# Minibinder substitutions against an archease domain protein

The target was an archease domain-containing protein from Chloroflexota.

Target sequence: MNKAGFEELQHTADWALRVWAPDRAELFRQAAMGMNTLMGLKLEGQPIRRVDLQLTAEDDESLLVAFLNEILFYLEIDRIGFEDFPLKLNGNRLDAELWGKPIRSIEKPIKAVTFHNLVVQHSAEGLEARLVFDV

Starting minibinder: SILEQIEREFTNEQFARAVADYFATGDRSLFIRPYLLYRYVAADESLSPETQALGAEQAAILYNVINDGAEPDADRFIDLHERIYDAVRRDN

All structures and binding effects here were predicted by computation, and none was measured experimentally.

## Binder helix 3 and the target's F115 loop

Trial 1 changed S to Y at binder position 29, where serine had touched target T114 and hydrogen-bonded to the backbone of F115. The variant showed poorer predicted binding than the starting design. Tyrosine still touched T114 and formed a hydrogen bond to target D134, which apparently did not make up for losing the bond to F115.

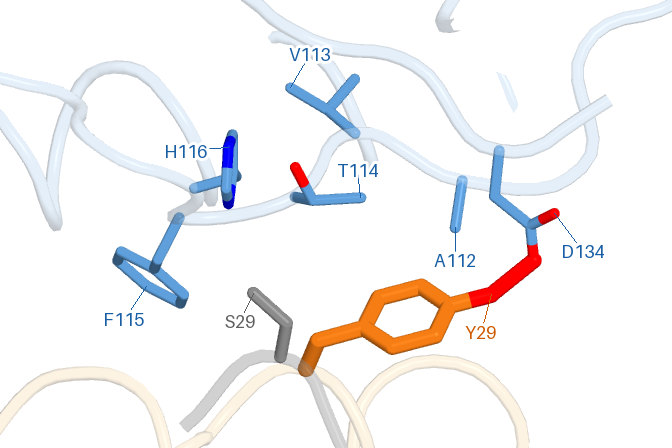
S to Y at position 29, with the old side chain gray, the new one orange, and target residues including T114, F115 and D134 blue. Each close-up shows one of several predicted models, with close polar atoms joined by dashes; only those that persist from model to model count as bonds in the text.

Trial 2 changed I to H at position 32, which had rested against target F115. The consequence was greatly weakened binding in the prediction. The variant could not be placed reliably, but a polar ring was plausibly a poor replacement for a hydrocarbon beside phenylalanine.

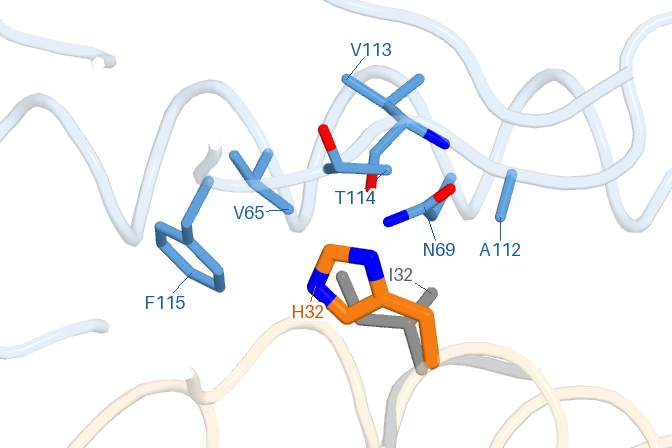
I to H at position 32, overlaid on the earlier pose near target V65, N69 and F115.

Trial 3 changed L to V at position 36, where leucine had leaned on target N69. The computed call was that binding went down. Valine only grazed target F73 and E76, so it was probably too short to fill leucine's space.

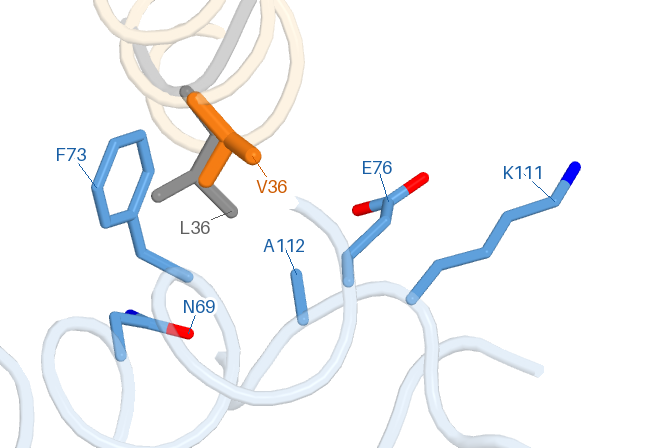
L to V at position 36, with target N69, F73 and E76.

Trial 4 changed R to S at position 28. Arginine had formed a salt bridge with target E58, hydrogen-bonded to S62 and lain against F115. The serine variant showed far poorer predicted binding. No dependable pose emerged, though serine presumably lacked the reach and charge for those interactions.

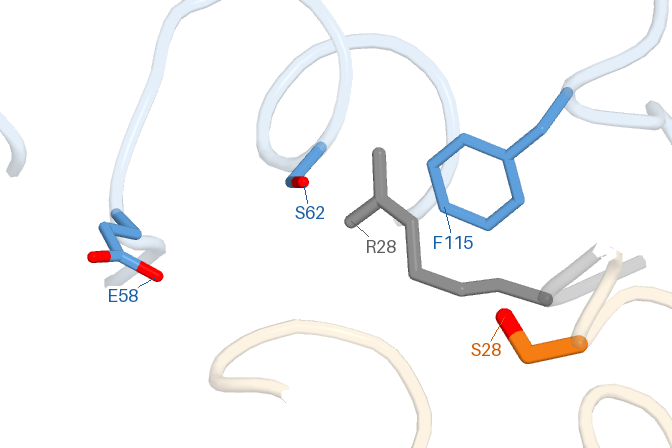
R to S at position 28, with target E58, S62 and F115.

Trial 5 changed I to W at position 32, again replacing the isoleucine beside target F115. The substitution sharply weakened modelled binding. Its contacts remained uncertain, but hydrophobicity alone seemed insufficient, perhaps because the large ring did not fit.

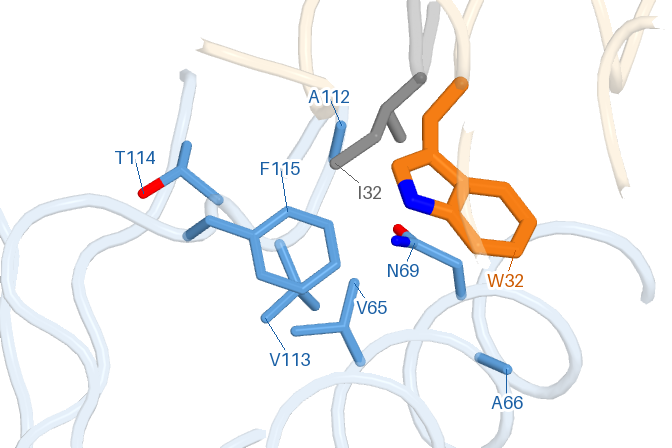
I to W at position 32, with target V65, A66, N69 and F115.

## The surface spanning target E58, F115 and K111

Trial 6 changed N to I at position 67, on binder helix 4. Asparagine had touched target A57, and its backbone had hydrogen-bonded to that of E58. The prediction put binding down. Isoleucine met target A57, S62 and A66, but the backbone bond disappeared, as did binder R28's salt bridge and binder Y63's contact with A66. Branching so near the backbone may have shifted the local fit.

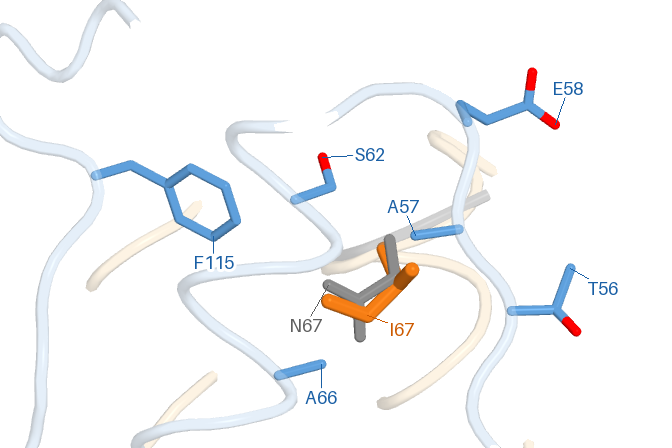
N to I at position 67, with target A57, E58, S62 and A66.

Trial 7 changed S to I at position 29, replacing the serine that touched target T114 and bonded to the F115 backbone. This variant showed much poorer computed binding. Isoleucine kept only the T114 contact, and binder R28 lost its salt bridge, although binder G69 gained a backbone hydrogen bond to target E58. A nonpolar side chain probably left the F115 backbone without a partner.

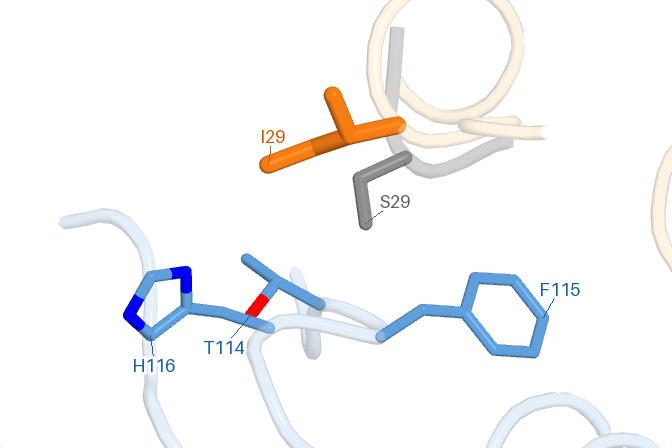
S to I at position 29, with target T114, F115 and H116.

Trial 8 changed I to Q at position 32, the neighbour of target F115. The result was severely weakened predicted binding, with no trustworthy pose. Since a flexible polar chain fared as badly as the rings, the site appeared to prefer something both compact and nonpolar.

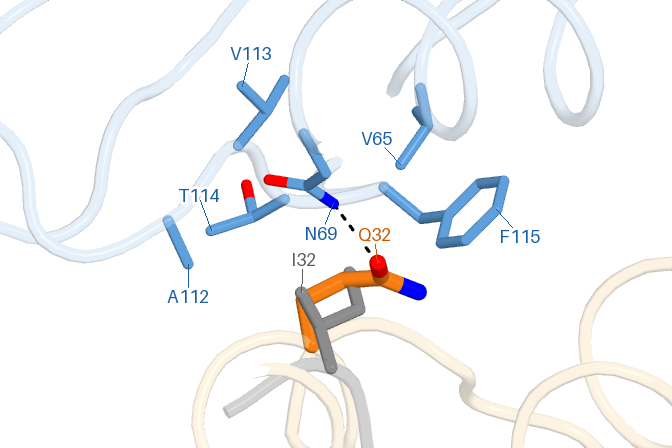
I to Q at position 32, with target V65, N69 and F115.

Trial 9 changed R to F at position 28, removing the arginine that engaged target E58, S62 and F115. The modelled verdict was that binding fell steeply. The binder's placement was unresolved. A ring might pack against F115, but could not supply arginine's polar interactions, which likely mattered.

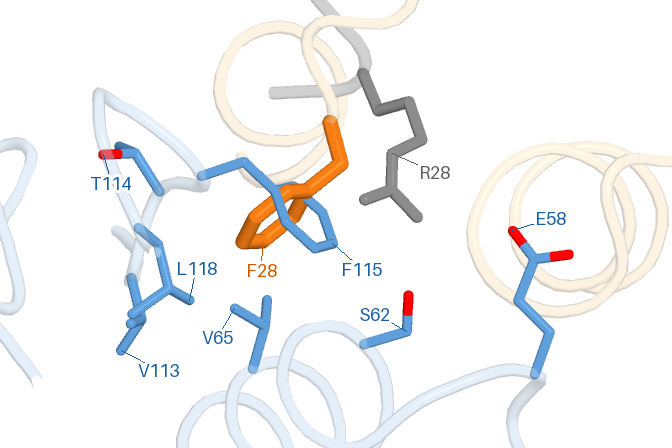
R to F at position 28, overlaid on the earlier pose near target E58, S62 and F115.

Trial 10 changed R to K at position 33, where arginine had formed a salt bridge with target E76. The lysine variant showed poorer predicted binding. The bridge was gone and the new amine sat near target K111, suggesting that an attraction had been traded for a repulsion despite the conserved charge.

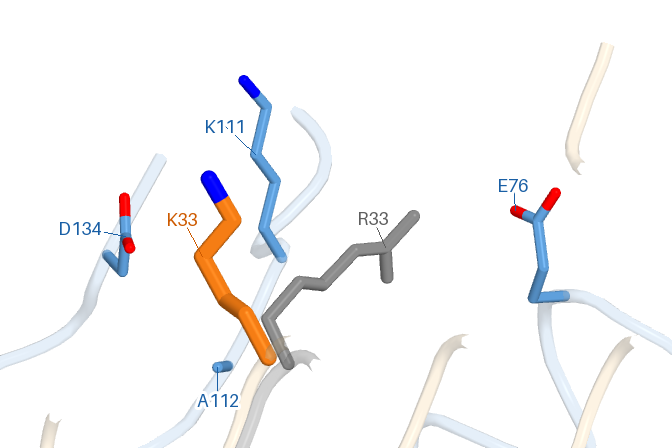
R to K at position 33, with target E76 and K111.

Trial 11 changed S to N at position 29, the serine beside target T114 that bonded to the F115 backbone. The consequence was strengthened predicted binding, and this variant replaced the start as the working design. Asparagine preserved those interactions and added packing against F115, the likely benefit. Binder D68 also gained a hydrogen bond to the target E58 backbone, but that had happened with tyrosine too, so it could hardly explain the gain alone.

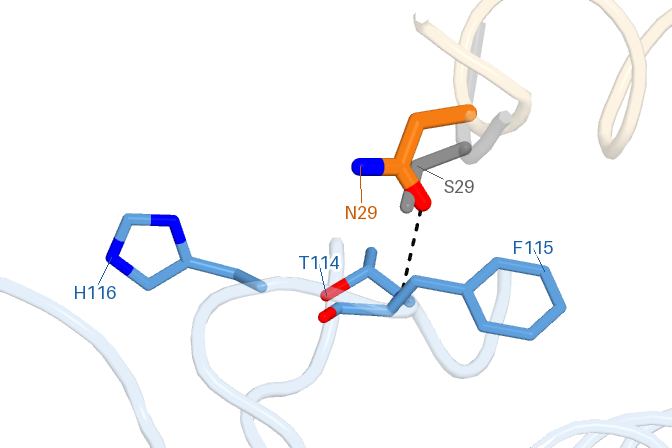
S to N at position 29, with target T114, F115 and H116.

## Around target T56 to S62

Trial 12 changed D to L at position 68, in the loop after binder helix 4. In the working design, aspartate had touched target A57 and bonded to the E58 backbone. The computed call was that binding went up, and L68 was carried forward with N29. Leucine lay against target T56 and A57. That packing, and perhaps removing a negative charge near E58, apparently outweighed losing aspartate's hydrogen bond and binder R33's bond to the target K111 backbone.

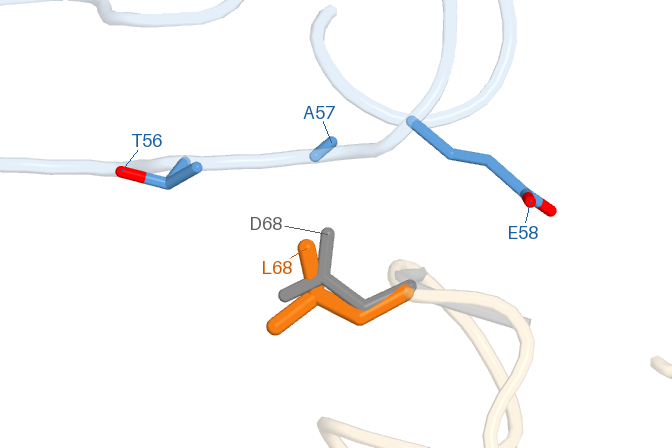
D to L at position 68, with target T56, A57 and E58.

Trial 13 changed L to F at position 68, where leucine had covered target T56 and A57. The variant showed essentially unchanged predicted binding, so leucine stayed. The ring also reached target E58, and binder N67 picked up target A57 and S62, while binder R28 lost its salt bridge. These effects may have cancelled.

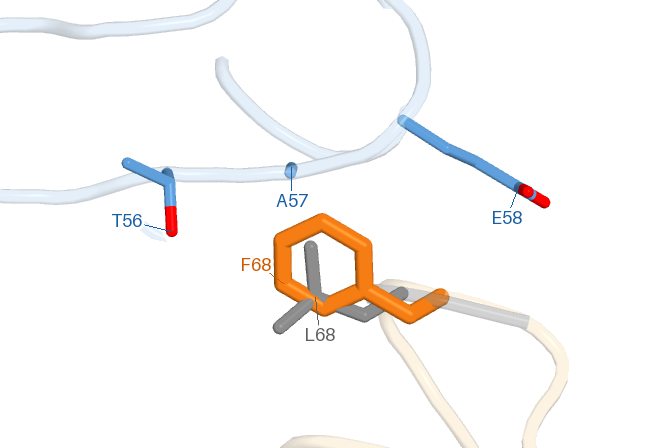
L to F at position 68, with target T56, A57 and E58.

Trial 14 changed R to P at position 28, whose arginine had contacted target E58, S62 and F115. This greatly weakened modelled binding relative to the working design. Proline retained only the F115 contact and may also have strained the helix. Because trial 13 had tolerated losing the salt bridge, arginine's value probably lay in its combined interactions.

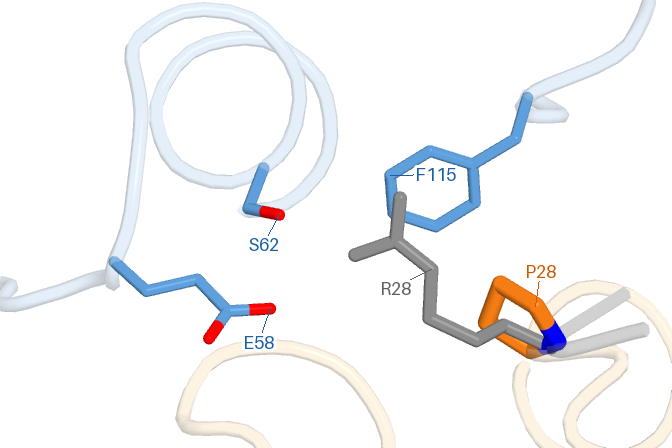
R to P at position 28, with target E58, S62 and F115.

Trial 15 changed N to F at position 67, where the working design's asparagine made just its backbone hydrogen bond to target E58. The prediction put binding up, and F67 joined the working design. Phenylalanine kept that bond while settling against target S62, V65, A66 and F115. Unlike isoleucine, it seemed able to reach across this largely nonpolar patch without disturbing the backbone pairing.

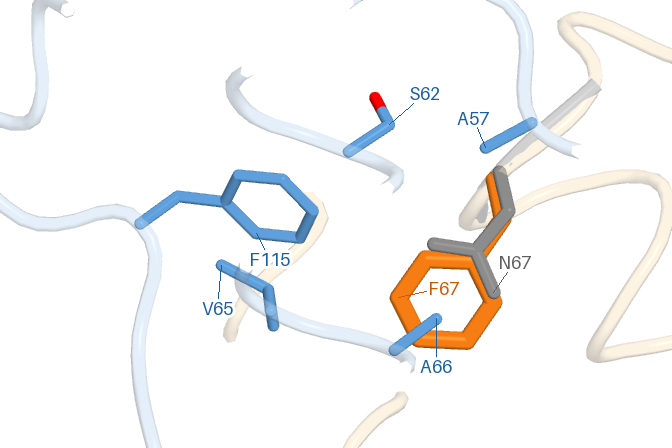
N to F at position 67, with target S62, V65, A66 and F115.

## The target helix at F73 to I77

Trial 16 changed Y to K at position 40, where tyrosine had rested on target F73, E76 and I77 in the working design. The variant showed about the same predicted binding, and tyrosine was retained. Lysine touched E76 and I77 and formed a salt bridge with E76, but both it and binder A43 were out of contact with F73. The charge pairing plausibly offset the lost packing.

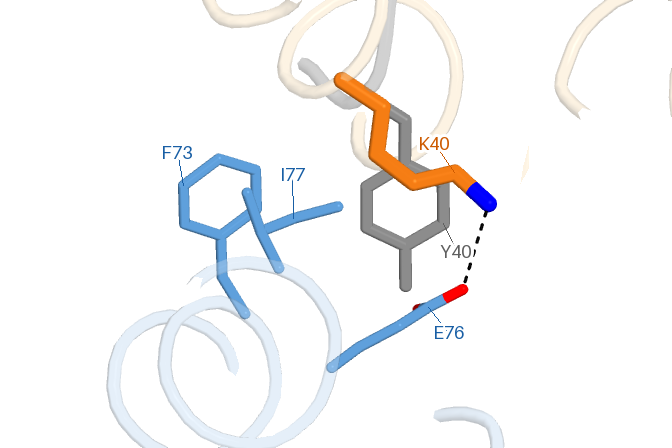
Y to K at position 40, with target F73, E76 and I77.

## The whole interface

The best design combined S to N at position 29, N to F at position 67 and D to L at position 68. Its predicted binding was far better than that of the start, and its interface was modelled with confidence.

Best design: SILEQIEREFTNEQFARAVADYFATGDRNLFIRPYLLYRYVAADESLSPETQALGAEQAAILYNVIFLGAEPDADRFIDLHERIYDAVRRDN

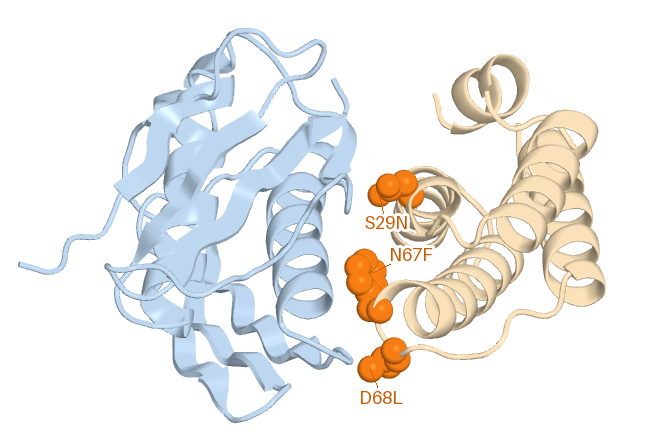
The final complex, with the target pale blue, the binder pale orange and the side chains that differ from the start as orange spheres.

The predictions favored a binder that surrounded target F115. That meant a long, positive arginine at position 28, a small hydrogen-bonding residue at 29 (asparagine was the best tried), a compact nonpolar isoleucine at 32, and phenylalanine at 67 with its backbone still paired to target E58. They also preferred arginine to lysine at 33 and leucine to valine at 36.

There was more latitude at binder position 68, where either nonpolar residue served, and at 40, which accepted tyrosine or lysine. Binder R39, A43, Y63 and I66 also contacted the target but were never varied, so their preferences remained unknown.

The predictions argued most strongly against replacing binder R28, putting polar or bulky aromatic residues at 32, and placing isoleucine at 29. At both 29 and 67, a larger side chain was favored only when the hydrogen bond to the target's backbone survived.